# A nanobody against a DUF3024 domain-containing protein

The target, a DUF3024 domain-containing protein from Gammaproteobacteria: MSFEGFMAISEFEVFKVEKAAKQFCLNKNNPFPPEQLYIDYRMEDQTLYFLEVRPKWDDPTLKTEFPVAKFIYIKKDKVWKLYWPRQNSKWQQYAPDGINQHLEPLFKIVSEDLKGCFWG

The starting nanobody, numbered sequentially along the chain: QVQLQESGGGLVQAGGSLRLSCAASGSLSDFVAVGWYRQAPGKEREFVAAILVTGTTNYADSVKGRFTISRDNAKNTVYLQMNSLKPEDTAVYYCAVKRRLFGKWKYWGQGTQVTVSS

The two are predicted to dock like this:
């Protein structure tokens, strides 16, 4: 028997995550027109993604999405784990400080990008 | 990975024109922006112009109205049309690409020399 409610992040926790993610995207998007070139988020189960949305180079009526960052909530340990997208389409766990109970320090890591993992 | 190849440099009289080309070995659709920088002897590399995937262009104040950046998506090439050239424009011109909106200019060409004689 599956108890999906016991395995999933709560609706209240999802609301808090999405509120924080929305604010991150608003702060990042300030210098550019939001309709064509912007940072967005998606929350899927226990995973938060940040994405860069662009028009296609050769057809501006079509859009493409490029991964920026992934955060996976580990319910057992009550922590978030931060990942960055490698060239080979695989996600790599961020080290050494990519685990935190709170998203804000991890968002700061993504914004500052000291290692060039997220924007580089 | 991408390789960039500049062409179109040379010697020109003041008041003349040149068109620089930047051809990419890979698809420019992977990059949010293409830009031109230049470096004169003994000086720091300086921004000249950029074009975003949205079509938006930006120029350094010193070249506004004289230089035009454009792109040809079919040829995977970006151009810098340089008009009304001045001796101060003498430099090695580099093209570069930026992969992400908030990233750095990561891949650079080897440069092409522009020399403007008075």
């Amino acid at each position: 028997m599956s108890f999906e409610g016991f395995m999933a992040i709560s609706e209240f926790e999802v609301f808090k995550v999405e509120k924080a993610a929305k604010q991150f995207c608003l702060n990042k998007n300030n210098p550019f027109p939001p309709e064509q070139l912007y940072i967005d988020y998606r929350m899927e189960d226990q995973t938060l993604y940040f994405l860069e949305v662009r028009p296609k180079w050769d057809d501006p009526t079509l859009k493409t999405e490029f991964p920026v960052a992934k955060f996976i909530y580990i319910k057992k340990d009550k922590v978030w784990k931060l990942y960055w997208p490698r060239q080979n389409s695989k996600w790599q766990q961020y080290a050494p400080d990519g685990i935190n109970q709170h998203l804000e320090p991890l968002f700061k890591i993504v914004s500052e990008d000291l290692k060039g993992c997220f924007w580089g | 990975q991408v390789q960039l190849q500049e062409s179109g440099g040379g010697l020109v009289q003041a008041g003349g024109s040149l068109r620089l080309s930047c051809a990419a070995s890979g698809s420019l659709s992977d990059f949010v922006a293409v830009g031109w920088y230049r470096q004169a002897p003994g000086k720091e590399r300086e921004f000249v112009a950029a074009i975003l995937v949205t079509g938006t262009t930006n120029y350094a104040d010193s070249v506004k109205g004289r230089f035009t950046i454009s792109r040809d998506n079919a040829k995977n090439t970006v151009y810098l049309q340089m008009n009304s050239l001045k001796p101060e424009d003498t430099a090695v011109y580099y093209c570069a690409v930026k992969r992400r909106l908030f990233g750095k200019w990561k891949y650079w060409g080897q440069g092409t020399q522009v020399t403007v004689s008075s």

Every structure and binding outcome here is a computational prediction, and none comes from an assay.

## The CDR1 and CDR3 loops

The first variant was D30->R/F102->N, and the predicted call was reduced binding. In CDR3, F102 had rested against the target's K28, F32, I39 and W119, while the small, polar asparagine reached only K28 and W119. Position 30, in CDR1, kept its backbone hydrogen bond to target R54. The binder's R100 gained a salt bridge to target E52 but left F66. Lost hydrophobic contact is a plausible cause, although the mutations were not separated. The starting design remained the parent.

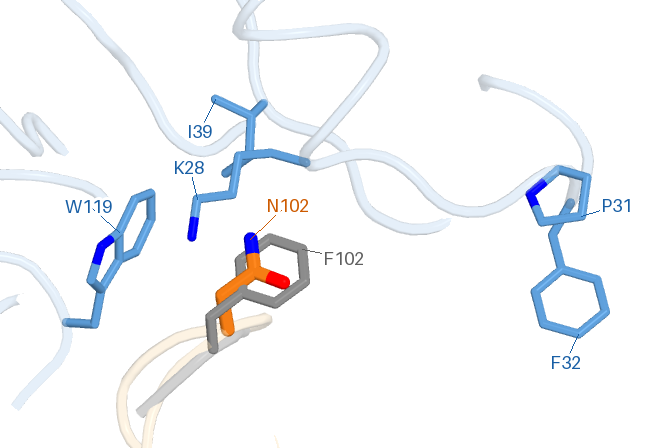
F102->N among target K28, F32, I39 and W119, with the old side chain gray, the new one orange and target residues blue. Throughout, dashed lines are the polar contacts of just the one model drawn; the description keeps to bonds found in a majority of the models.

According to the prediction, D30->S/R99->L bound about as well as the parent, which stayed in place. Both positions still hydrogen-bonded to target R54 through their backbones, and the CDR3 leucine gave up only the arginine's contact with target G120. A main-chain bond can survive a change of side chain, which may explain the tolerance.

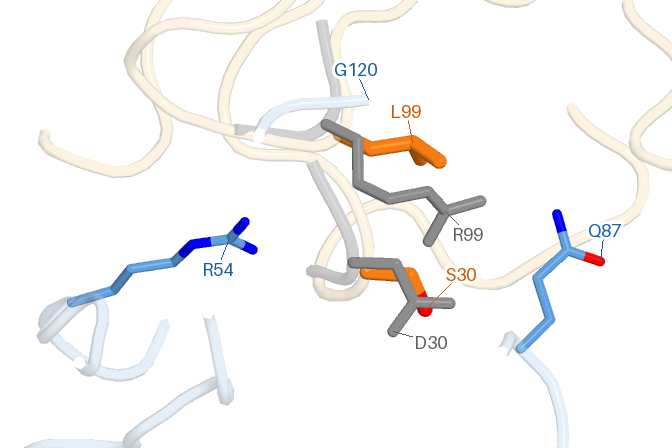
R99->L and D30->S with target R54, Q87 and G120.

Upon V32->G/V34->I, both in CDR1, the modelled complex formed far less readily, and no reliable binding geometry emerged. V32 had touched the target's L37 and R54, whereas V34 had no consistent partner. Glycine removes a hydrophobic side chain and loosens the backbone, and isoleucine adds bulk, so either could have unsettled the loop.

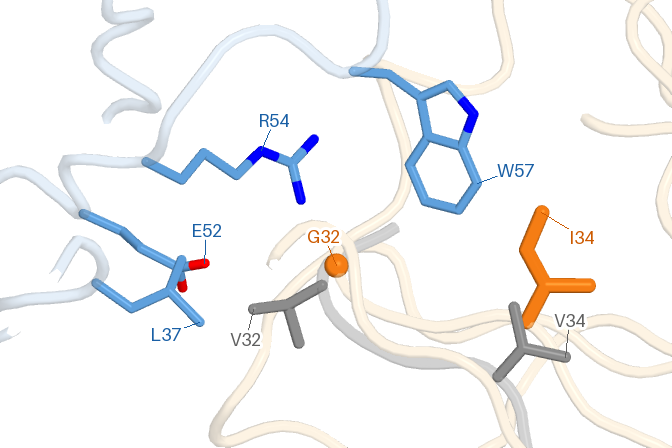
V32->G and V34->I with target L37, E52, R54 and W57.

The next change, L101->I/K104->G in CDR3, was computed to be roughly neutral for binding and was not kept. Isoleucine preserved the leucine's contacts with target F32 and L37 and its backbone bond to E52, and added contact with Y38 and E52. Position 104 had no lasting partner as either residue. One aliphatic side chain apparently stood in for another at 101.

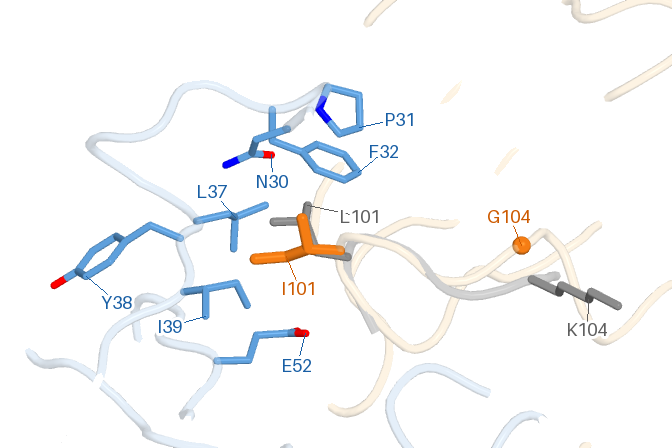
L101->I and K104->G with target F32, L37, Y38 and E52.

Applied to this binder, S29->R/G103->L was predicted to be highly detrimental, and the variant could not be placed on the target with confidence. S29, in CDR1, had lain against target W57, and G103, in CDR3, had only grazed W119. Both mutations put a large side chain in place of a small one near a tryptophan. Crowding is possible, but there were no dependable contacts to confirm it.

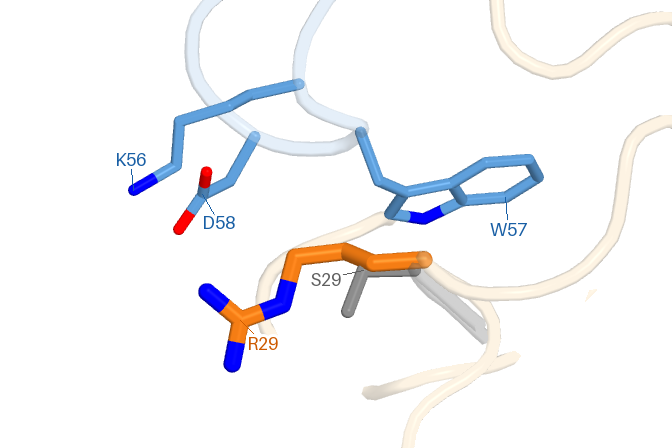
S29->R with target K56, W57 and D58, the variant laid onto the earlier design's pose.

## CDR2 and the loops around target W57

For V53->I in CDR2, the predicted call was weaker binding. The valine had nestled against the target's R54, P55 and W57, and with isoleucine the docking became uncertain. Since the two differ by just a methylene group, the site may have little room to spare.

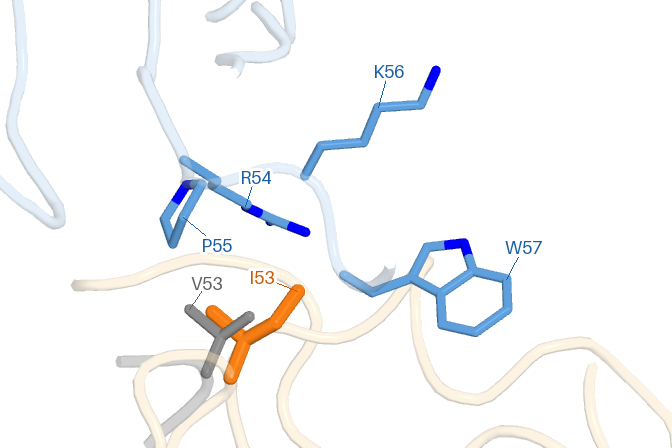
V53->I with target R54, P55, K56 and W57.

The F31->L/L101->Y variant was predicted to bind better than the parent. In CDR1, F31 had only brushed target R54, but leucine settled against W57. Tyrosine at 101 retained the contacts with target F32 and L37 and the backbone bond to E52. Nearby, the binder's S29 traded its packing against W57 for a main-chain hydrogen bond with it, V34 reached W57, and D30 met target F66.

A closer fit of CDR1 around the tryptophan could explain the gain, though neither mutation can take sole credit. This variant became the parent.

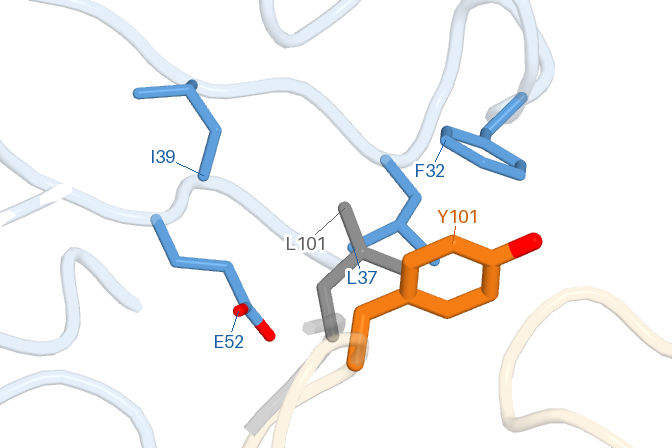
L101->Y with target F32, L37, I39 and E52.

When V53->I was made on the new parent, the complex was predicted to form far less readily. Isoleucine touched the target's P55, K56 and W57 but no longer R54. That shift is small for so large a penalty, though it fits the idea of a site sized for valine.

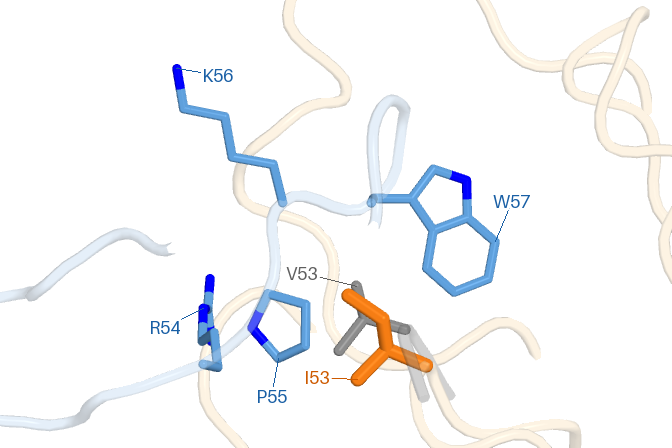
V53->I on the new parent, with target R54, P55, K56 and W57.

With L31->I/V53->W, the computed verdict was strongly destabilizing for binding, and no trustworthy arrangement of the complex was found. Both original residues had leaned on target W57. Tryptophan is far bulkier than the isoleucine already disfavored at 53, so it is the natural suspect, but the altered branching at 31 may also have contributed.

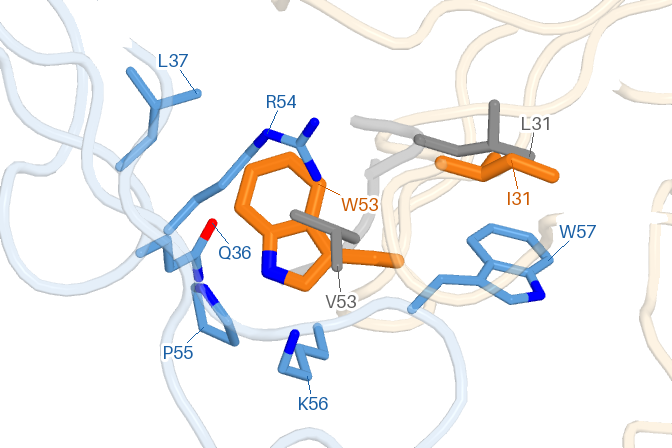
V53->W and L31->I with target Q36, L37, R54, P55, K56 and W57.

## Position 100 and the CDR1 and CDR2 side chains

R100->F, in CDR3, was predicted to benefit binding. In the parent, the arginine had lain against the target's F66, F118 and W119 and hydrogen-bonded to the F118 backbone. Phenylalanine kept F66 and W119 and added E52, P67 and V68. The binder's L31 also gained a backbone bond to target R54, and its L52 reached target P34, while G103 and K104 lost their main-chain bonds to target W119 and G120.

This largely nonpolar patch probably suits an aromatic ring better than a charged group, which is costly to strip of water. The mutation was carried into the parent.

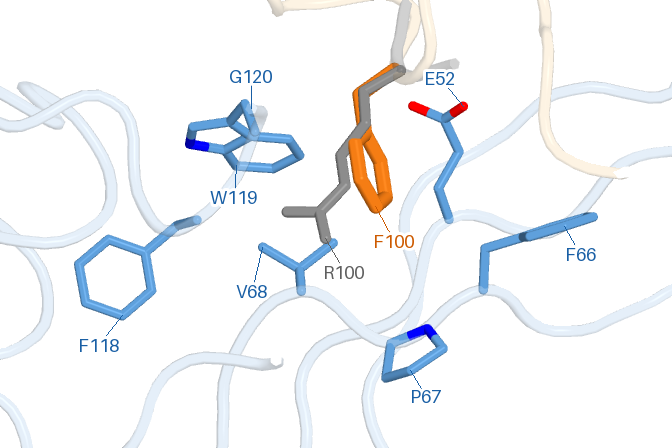
R100->F with target E52, F66, P67, V68, F118 and W119.

The CDR1 pair A33->V/V34->N drew a prediction of greatly reduced binding. Position 33 lost its faint contact with target W57, and the polar asparagine at 34 only skimmed the residue that valine had rested on. The backbone bonds from binder S29 to target W57 and from binder L31 to target R54 also disappeared. Extra bulk at 33 or polarity at 34 may have displaced the loop.

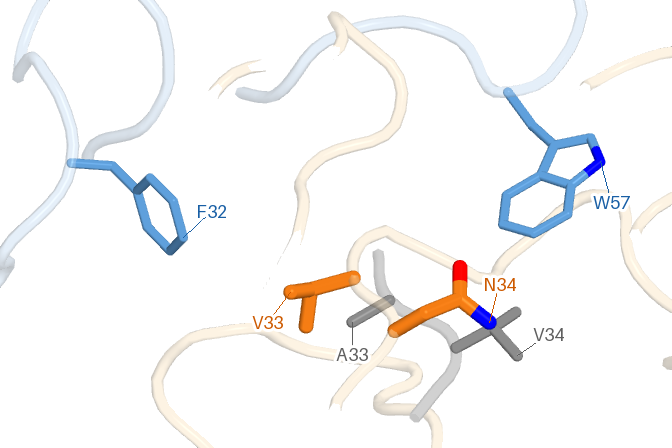
V34->N and A33->V with target F32 and W57.

According to the prediction, L31->I/V53->L bound far worse than the parent. Isoleucine at 31 still touched target W57 but lost the backbone bond to R54. Leucine at 53 added target R54 to the valine's P55 and W57, while the binder's S29 lost its bond to W57. An added contact need not mean a better fit, and enlarging position 53 had again coincided with a loss, though this pair cannot assign the blame.

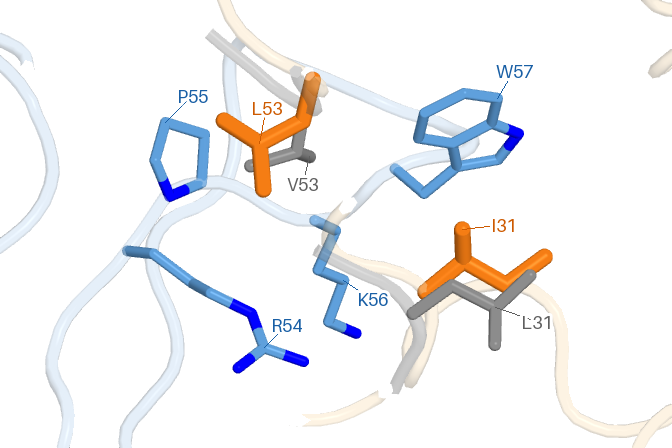
V53->L and L31->I with target R54, P55, K56 and W57.

Upon L52->A in CDR2, the modelled complex formed less readily. The leucine had reached target P34, whereas alanine made only a glancing contact with W57. In CDR3, Y101 also lost touch with target P33, and R99 with Q87. The longer hydrophobic side chain may both cover the proline and help hold the neighboring loop in place.

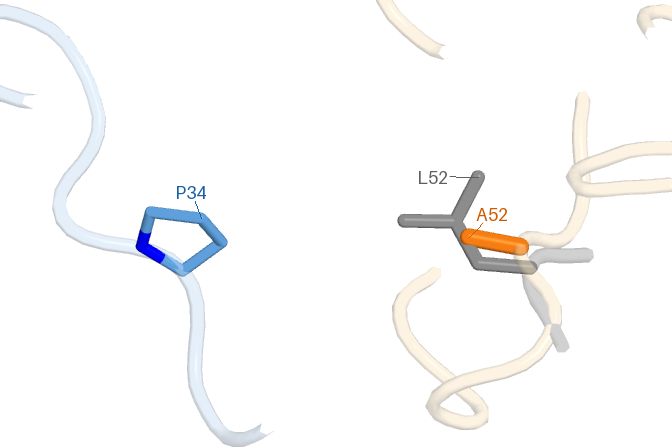
L52->A with target P34.

The change A33->L/F100->V was computed to be strongly destabilizing for binding, and the nanobody shifted on the target. Valine held on to the target's F66 and W119 but let go of E52, P67 and V68, which suggests it is too small to span the patch. Leucine at 33 lost alanine's slight touch on target W57 and found no stable partner. As in the A33->V variant, the backbone bonds of binder S29 and L31 were lost, so either mutation could be responsible.

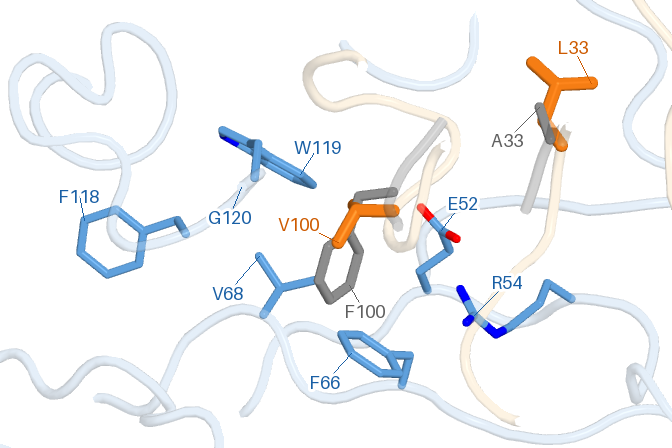
F100->V and A33->L with target E52, F66, V68 and W119.

## The CDR3 tip and its neighbors

Applied to the parent, S29->Q/Y101->V was predicted to be about neutral and was not carried forward. Glutamine lost the serine's main-chain bond to target W57 and made only light contacts around it. Valine gave up the tyrosine's contacts with target P33 and P34 but kept L37 and the backbone bond to E52.

The binder's L31 also lost its hold on target R54 and W57, while new contacts, including a bond from framework N73 to the W57 backbone, may have compensated. Losing the S29 and L31 bonds was therefore not always costly, and probably does not fully explain the earlier declines.

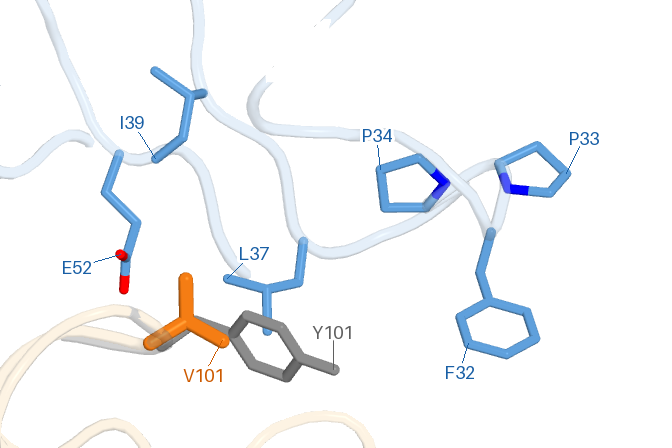
Y101->V with target P33, P34, L37 and E52.

For D30->V/F102->G, the predicted call was much weaker binding. Valine at 30 preserved both the backbone bond to target R54 and the contact with F66. Glycine at 102 abandoned the target's K28 and I39 and scarcely reached W119. With position 30 so little changed in its contacts, the missing ring is the likelier cause, in line with the F102->N variant.

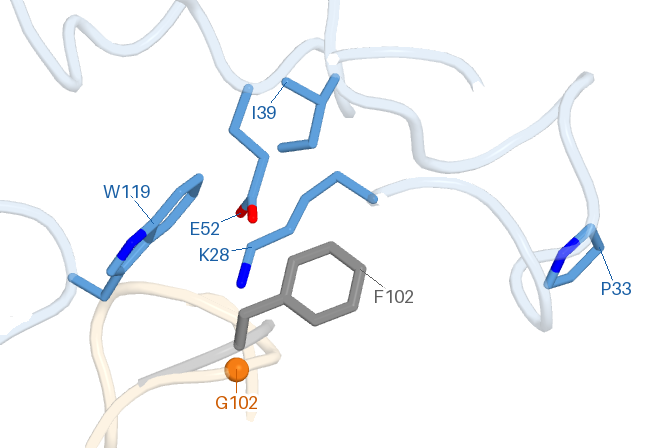
F102->G with target K28, I39 and W119.

The L28->Y/G103->D variant was predicted to bind far worse than the parent, with no well-defined position on the target. L28, in CDR1, had only grazed target W57, and G103 had done the same with W119, so lost contacts explain little. Both variants that replaced G103 fared poorly. The CDR3 turn may need glycine's flexibility, but a second mutation was present each time.

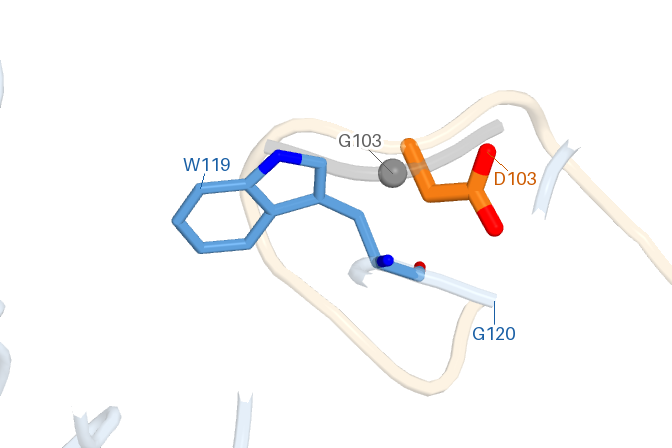
G103->D with target W119 and G120.

With F100->D, the complex was expected to form far less readily, and its geometry was left unresolved. The ring had covered the target's E52, F66, P67, V68 and W119. Aspartate is short and would bring a negative charge into mostly nonpolar surroundings beside E52, which could explain the large penalty.

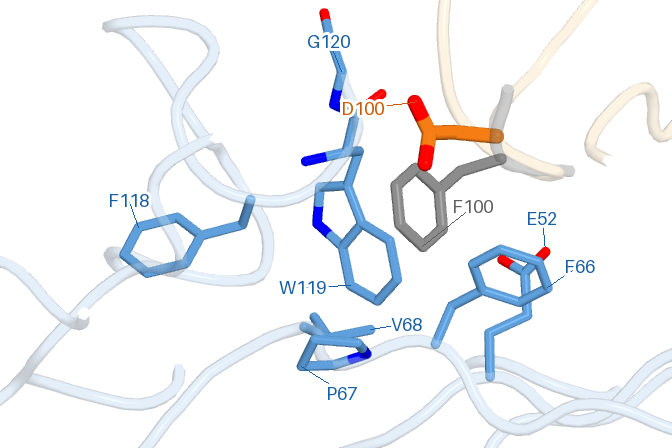
F100->D with target E52, F66, P67, V68 and W119.

The change T54->I/F102->Y was computed to be stabilizing for binding. In CDR2, threonine had touched target Q36, and isoleucine extended that contact to P34 and P55, prolines whose rings suit a nonpolar neighbor. Tyrosine kept the phenylalanine's contacts with target K28, I39 and W119 and added a hydrogen bond to the K28 backbone, presumably through its hydroxyl. Either or both could account for the gain, and both were kept.

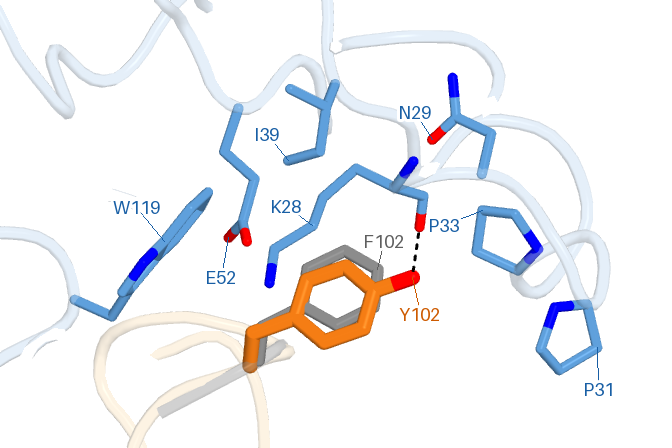
F102->Y with target K28, I39 and W119.

## The whole interface

That last variant was the best overall, combining F31->L/T54->I/R100->F/L101->Y/F102->Y. It was predicted to bind far better than the starting nanobody, with a confidently modelled interface.

Its sequence: QVQLQESGGGLVQAGGSLRLSCAASGSLSDLVAVGWYRQAPGKEREFVAAILVIGTTNYADSVKGRFTISRDNAKNTVYLQMNSLKPEDTAVYYCAVKRFYYGKWKYWGQGTQVTVSS

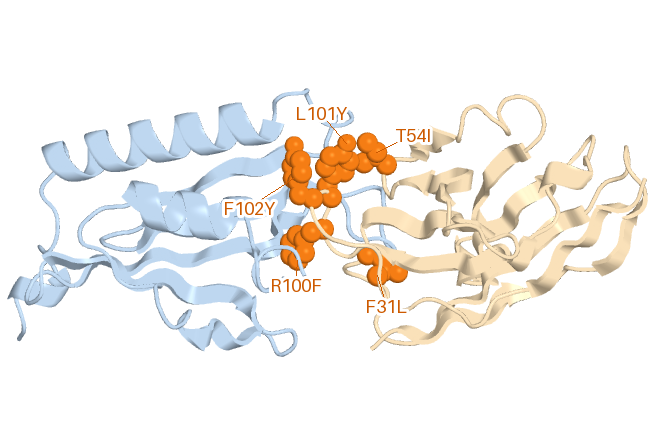
The final complex, with the target pale blue, the binder pale orange and the side chains that differ from the start shown as orange spheres.

The predictions favor a binder with aromatic rings at CDR3 positions 100 and 102. Phenylalanine at 100 covers the target's F66, P67, V68 and W119, and tyrosine at 102 lies against K28, I39 and W119 while bonding to the K28 backbone. Variants with small side chains at either position all lost predicted binding.

Around target W57, the predictions favor a close hydrophobic fit from the binder's L31, V34 and V53, supported by framework R71. Next to these, the binder's V32 meets target L37 and R54, and the favored CDR2 has leucine at 52 and isoleucine at 54, the latter against target P34 and P55. Binder positions 30, 99 and 101 make backbone bonds to target R54 or E52 and appear more tolerant of different side chains.

The clearest things to avoid are enlarging binder V53, trimming L52 to alanine and placing aspartate at 100. On the weaker evidence of paired mutations, the predictions also favor keeping the binder's V32 and V34 and leaving its A33 and G103 small.